The target is an SH3b domain-containing protein from Streptomyces, or possibly one domain of it.

Target sequence: MLRTLRRLSALTLIPAALALPLAGTATATSTPPSGIGTGYPLSNYVGTPHPLLDVGTTCTRVTDTRSAKNSEDSGRVITLYLDPRCETPVAIIPPGDGWAWIAEVGAMSYTTSAA

Starting binder sequence: SREAQIASVRVLIELHREMLRERAEERRRRRAAGASTPEEDAEEREERELLEYLLRQFEEQLRELLAAQ

Structure prediction before any mutation:
Amino acid sequence: MLRTLRRLSALTLIPAALALPLAGTATATSTPPSGIGTGYPLSNYVGTPHPLLDVGTTCTRVTDTRSAKNSEDSGRVITLYLDPRCETPVAIIPPGDGWAWIAEVGAMSYTTSAA
Amino acid sequence: SREAQIASVRVLIELHREMLRERAEERRRRRAAGASTPEEDAEEREERELLEYLLRQFEEQLRELLAAQ
């Protein structure tokens, strides 16, 4: 499960995660967010929010997520994981609930499943 | 809701306990087959320690949630 963390310490790390500037087209929008939930960089839903999408069983990377909320009408359970491969679950958030504290390092991936 | 959160924490506790049991069985099989290497043993130990740490955190969280009732 965590083998990759130890072996990656030989680091040769190649940051594939380039900060490509998503040329964020700043659109003034008044519509609701398109995600089924919201992640937050700090505990207790503090900091700049970002959407969590209905990704299904596809293990999806996330950053800056130390608390999260799941919309009441999402119909999905959000499961957050400590590692980037969806192997170590650390939060399970049913519709309408939140998780105010995810370990200090934060979550690195998530999936969604039927409520 | 607090009841939903308690249920979720109980699931996390059971998942981590199951993961620890599975890792212990896998370690026994590798050793019985003579397939253990020092690198794999060190990685397994680190994983076990992390899972045990997380389990204690969830057990404390559950205790706090139950005491608030």

All structures are computed, and all effects on binding are estimates from those models, untested by experiment.

Binding is first examined for the Q57→M variant, and the predicted result is a gain over the starting design. On the binder's second helix, glutamine only grazes the target's W101, whereas methionine rests against it. A flexible, nonpolar side chain probably suits the indole ring better than an amide does. This variant becomes the template, the best design so far, on which further replacements are made.

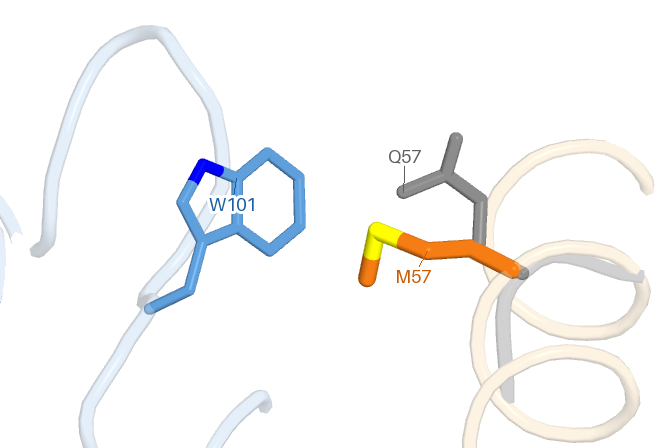
Q57→M beside target W101, with the old side chain gray, the new one orange and target residues blue. The close-ups each come from a single predicted structure, whose polar contacts are dashed; a bond that most other predictions lack is treated as absent in the text.

When it comes to E3→Q + Q5→K + E64→D, predicted binding stays about where it was. Binder positions 3 and 64 make no lasting contact with the target before or after. Position 5 trades a glancing contact with the target's G98 for packing against its W99, without a net benefit to the variant. The template is unchanged.

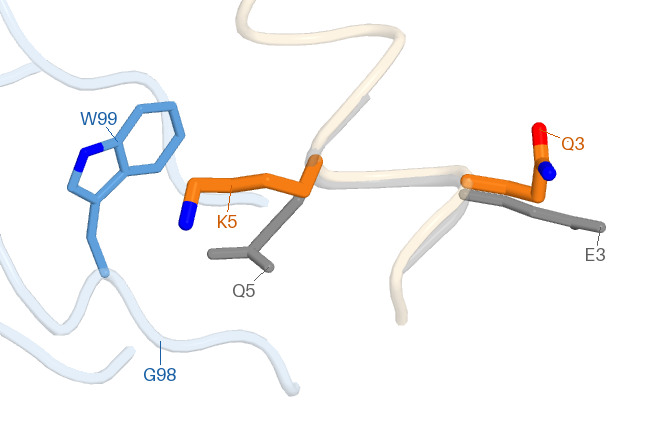
Q5→K and E3→Q, with target G98 and W99.

Once L15→H is made, the modeled interaction is severely undermined. Leucine, on the first helix, brushes the target's P89 and I92. Histidine packs against P89, but the binder's M19 loses its own contact with that proline. A rigid, polar ring may fit this nonpolar spot poorly and disturb its neighbor. The replacement is dropped.

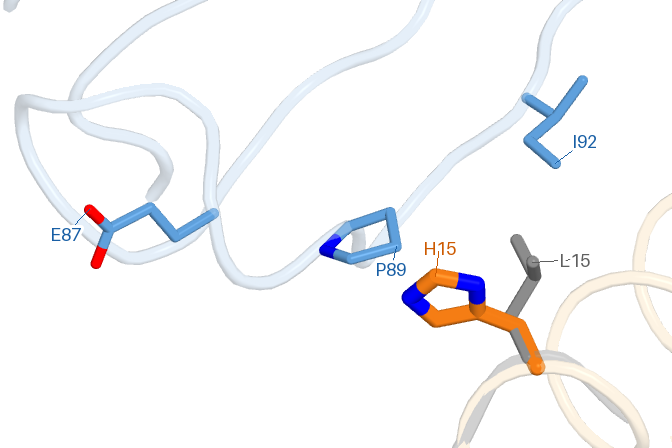
L15→H, with target E87, P89 and I92.

The L12→F + M19→F + L50→Q combination sharply reduces predicted affinity and is rejected. In the template, binder L12 lies against the target's P89, V90, A91, I92 and W99, while M19 meets P89 and L50 meets L82. The variant cannot be placed reliably on the target. Crowding by the rings or the loss of a nonpolar contact could be responsible, but the effects cannot be separated.

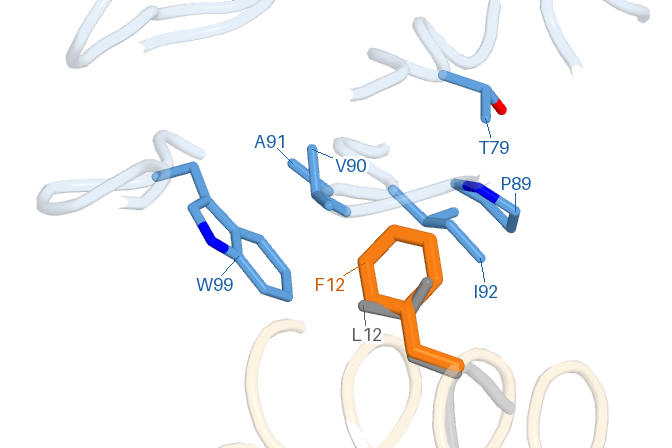
L12→F laid onto the template's pose, with target P89, V90, A91, I92 and W99.

For the V11→T + L15→M + E64→D variant, the computed result is a gain in binding over the template. Threonine keeps valine's contact with the target's I92, methionine settles against P89 where leucine barely reached, and D64 stays clear of the target. Methionine may supply the packing without histidine's rigidity or polarity, although no single replacement can be credited. All three enter the template.

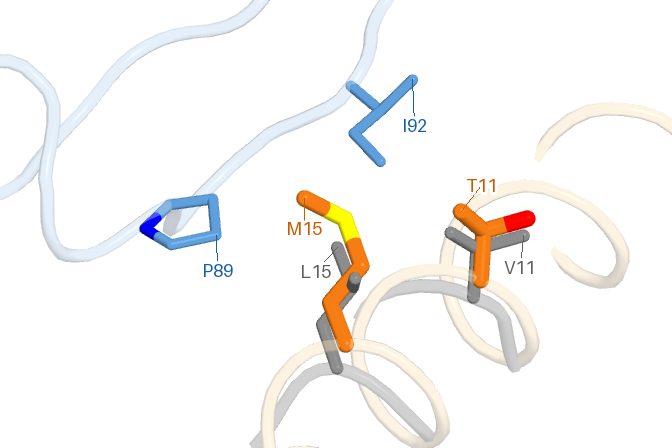
L15→M and V11→T, with target P89 and I92.

With E3→D, predicted binding remains much as it was. Neither acidic side chain holds a contact with the target, so shortening this first-helix residue probably matters little. The template keeps E3.

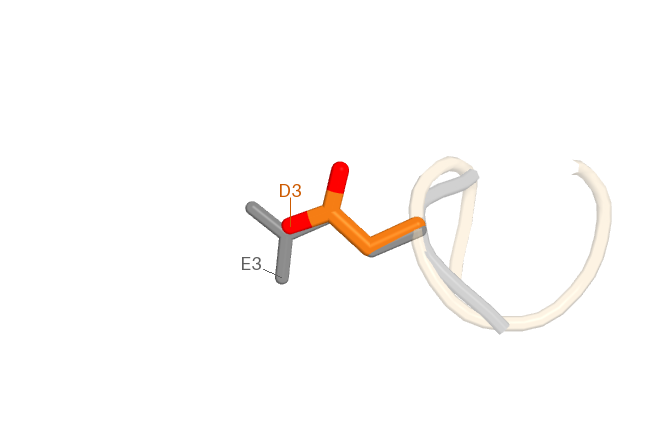
E3→D, with the old binder laid onto the new pose and no target residue close enough to draw.

Once L12→Y is made, the predicted interaction is greatly weakened, and no dependable pose emerges. Leucine sits on the first helix against the nonpolar patch formed by the target's P89 to I92 and W99. Tyrosine is probably too bulky there, and its hydroxyl would need a polar partner. Leucine stays.

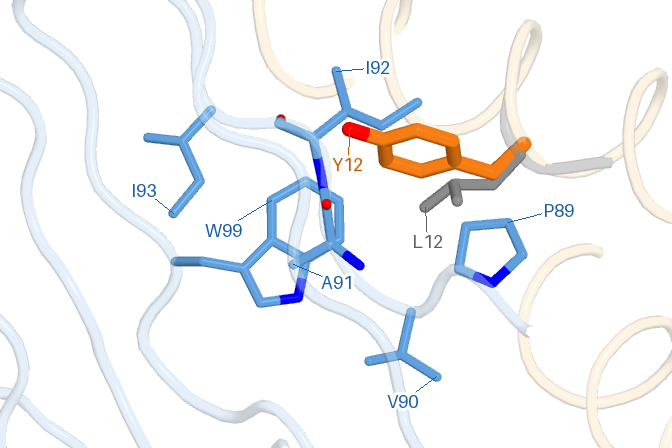
L12→Y laid onto the template's pose, with target P89, V90, A91, I92, I93 and W99.

The F58→H replacement lowers predicted affinity. Histidine, on the second helix, keeps phenylalanine's packing against the target's V90 and adds a hydrogen bond to its backbone, while binder L54 shifts from V90 to L82. The new bond apparently does not repay the cost of burying a polar ring and loosening the nonpolar cover over V90. The template retains F58.

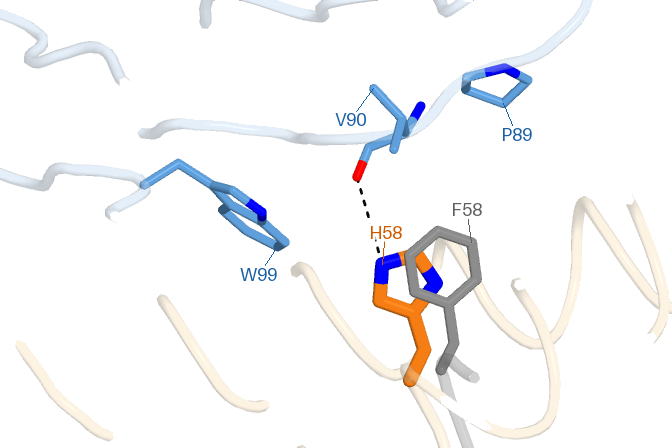
F58→H, with target P89, V90 and W99.

For the L12→A variant, the predicted result is a large loss of binding, with no credible placement on the target. A methyl group presumably leaves empty much of the space that leucine fills between the target's P89, I92 and W99. Excess bulk is therefore not the only hazard here, and the variant is set aside.

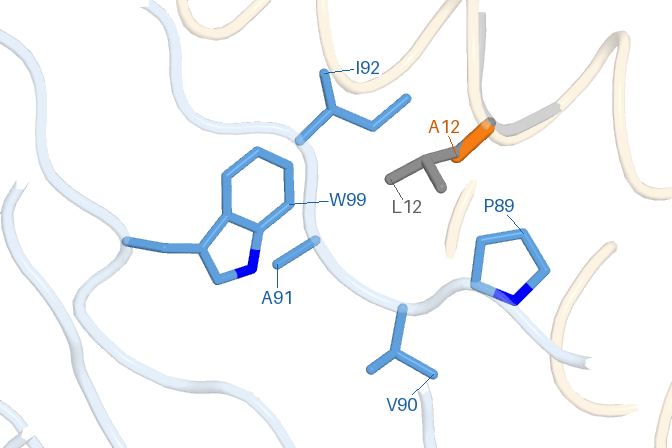
L12→A laid onto the template's pose, with target P89, V90, A91, I92 and W99.

When it comes to L12→M, modeled binding gets far worse, and the pose is again uncertain. Methionine is nonpolar and close to leucine in size, but unbranched and more flexible. Its rejection suggests that the target's patch around I92 selects for shape as well as volume.

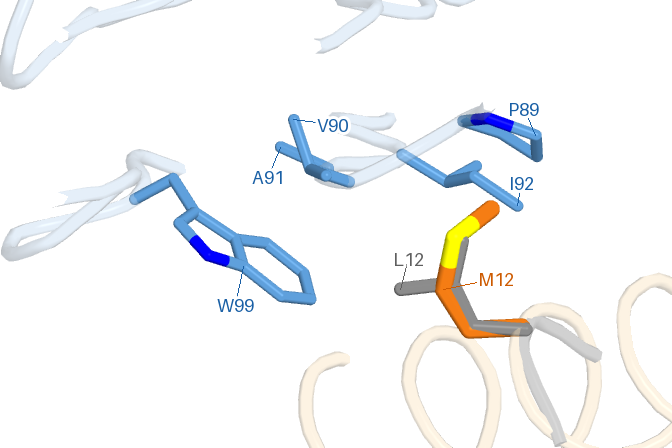
L12→M laid onto the template's pose, with target P89, V90, A91, I92 and W99.

Once H16→S is made, the interaction is predicted to weaken. Histidine, on the first helix, both packs against the target's P89 and hydrogen-bonds to its backbone; serine seems too short to do either. Elsewhere in the binder, M19 leaves P89, L50 leaves L82, and L54 moves from V90 to L82. H16 may thus help seat both helices, and it is retained.

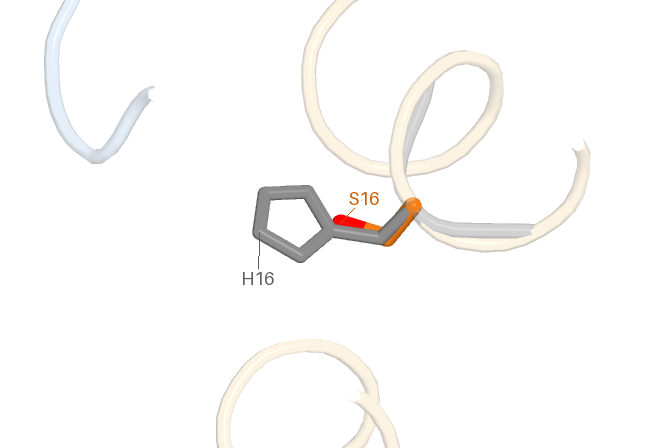
H16→S, with the old binder laid onto the new pose and no target residue close enough to draw.

The H16→Y replacement greatly reduces expected affinity and yields no trustworthy pose. Tyrosine keeps a ring, but its hydroxyl lies farther out than histidine's nitrogens. It probably cannot reproduce the bond to the target's P89 backbone within the same space. The template stands.

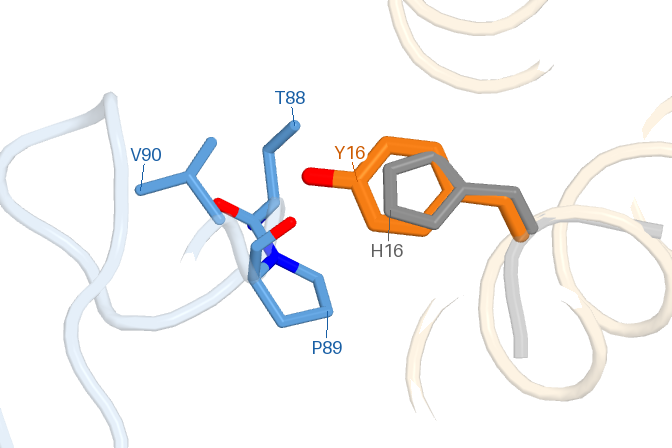
H16→Y laid onto the template's pose, with target T88, P89 and V90.

Binding is next examined for the L12→V variant, and the prediction is a large loss, without a well-defined complex. Valine is branched, but it is shorter than leucine and less favorable in a helix. It likely cannot span the target surface from P89 to W99, and is not adopted.

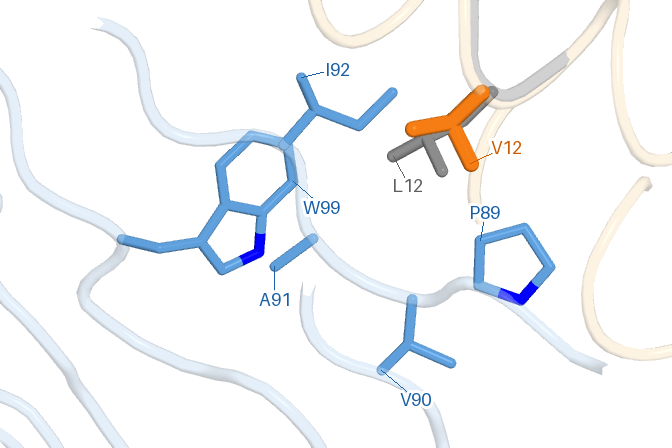
L12→V laid onto the template's pose, with target P89, V90, A91, I92 and W99.

With H16→Q + L50→P + F58→M, predicted binding gets much worse, and the binder finds no reliable position. The original residues contact the target's P89, L82 and V90, respectively. Glutamine and methionine each remove a ring, and proline may distort the second helix, but the loss cannot be assigned to any one of them. None is kept.

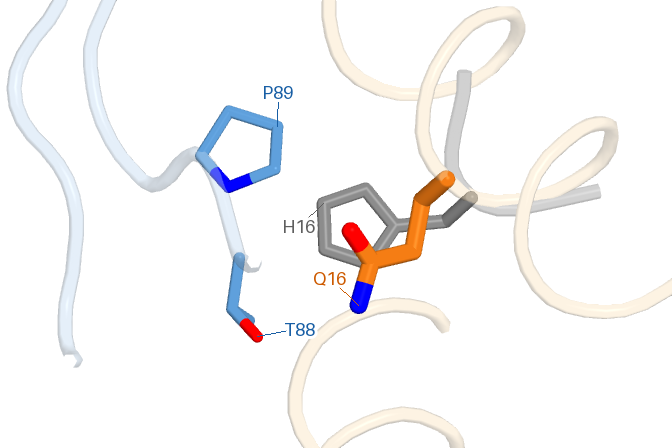
H16→Q laid onto the template's pose, with target T88 and P89.

Once R28→A is made, the modeled interaction is essentially preserved. Neither residue at this first-helix position engages the target steadily, which probably explains why the long, charged side chain is dispensable. With no gain, the template keeps R28.

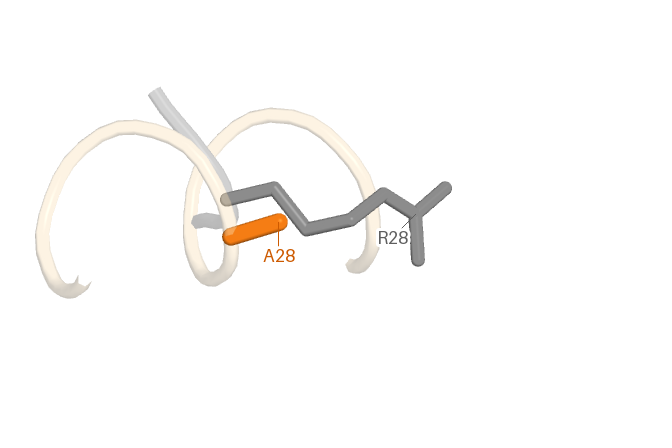
R28→A, with no target residue close enough to draw.

The S8→A + M15→H + F58→Y combination strongly reduces predicted affinity, leaves the pose in doubt and is discarded. Binder S8 packs against the target's I92 and W99 and hydrogen-bonds to the I92 backbone, a bond that alanine's side chain cannot form. The other replacements put polar groups where M15 meets P89 and F58 meets V90. Histidine at 15 has already fared badly alone, but each replacement could contribute.

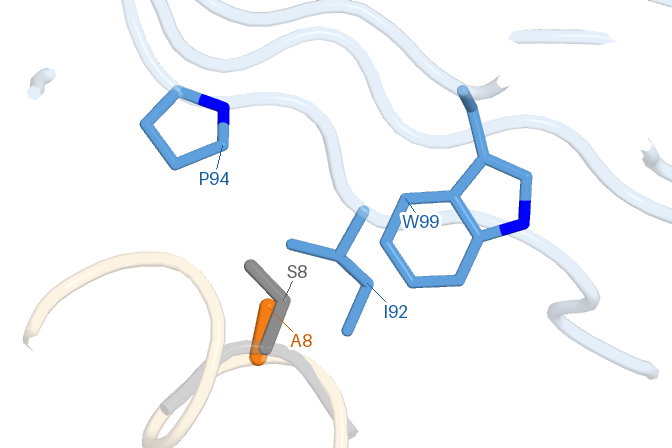
S8→A, with target I92, P94 and W99.

For the Y53→R variant, the predicted result is a gain in binding over the template. Neither side chain makes a persistent target contact, but binder M57, a turn along the second helix, now reaches the target's A103 as well as W101. The benefit may be indirect, since position 53's own contacts do not explain it. R53 joins the template.

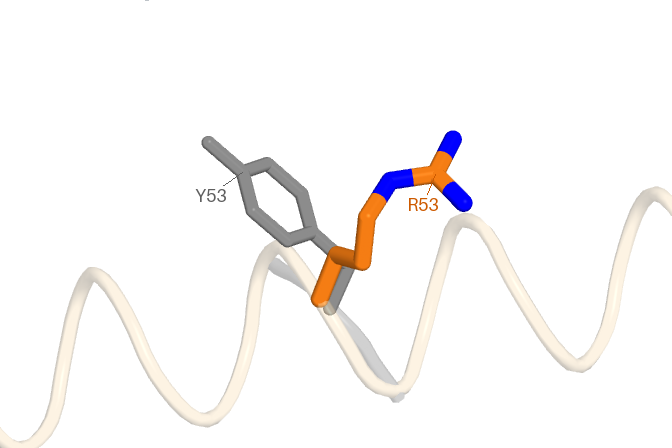
Y53→R, with no target residue close enough to draw.

When L12→M is made on this new template, predicted binding gets far worse. This time a pose is obtained, in which methionine touches the same target residues as leucine. Binder F58 gains a contact with the target's W99, but S8 loses its packing against I92. These small shifts do not fully explain so large a loss, though they are consistent with a need for leucine's exact shape. L12 remains.

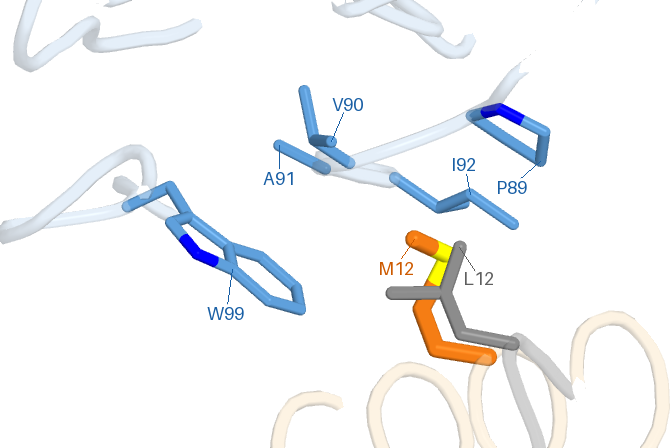
L12→M, with target P89, V90, A91, I92 and W99.

The best design overall carries V11→T + L15→M + Y53→R + Q57→M + E64→D. It is predicted to bind far better than the starting design, and its interface is modeled with confidence.

Final binder sequence: SREAQIASVRTLIEMHREMLRERAEERRRRRAAGASTPEEDAEEREERELLERLLRMFEEQLRDLLAAQ

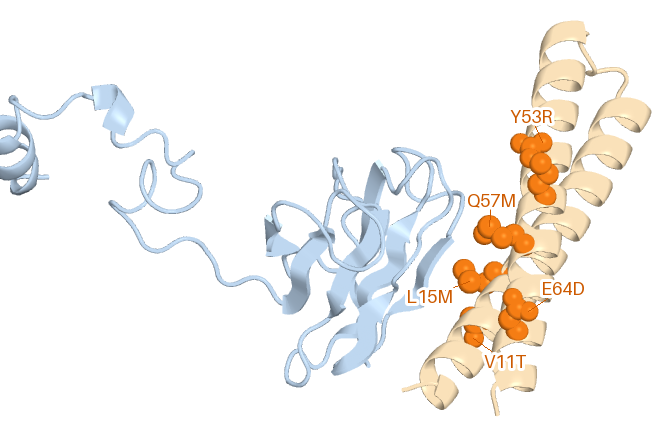
The final complex, with the target pale blue, the binder pale orange and side chains that differ from the start as orange spheres.

The predictions favor a binder that closely covers the target's largely nonpolar surface from P89 to I92 and W99. Binder position 12 is central and calls for leucine, since larger, smaller and unbranched alternatives all fare far worse. Position 16 favors histidine, which combines packing on the target's P89 with a bond to its backbone. The binder's S8, bonded to the I92 backbone, and its V9, T11 and M19 complete the first helix's contacts, although none is tested alone. Position 15 appears to suit a flexible, nonpolar residue such as methionine.

On the second helix, the models favor methionine at 57 against the target's W101 and A103, and phenylalanine at 58 against V90, with the binder's L50 and L54 covering L82 and V90. Arginine is preferred to tyrosine at 53, whereas positions 3, 28 and 64 tolerate the changes tried. The predictions argue against replacing L12 or H16, and against histidine at 15 or 58, even where it offers a new contact or hydrogen bond.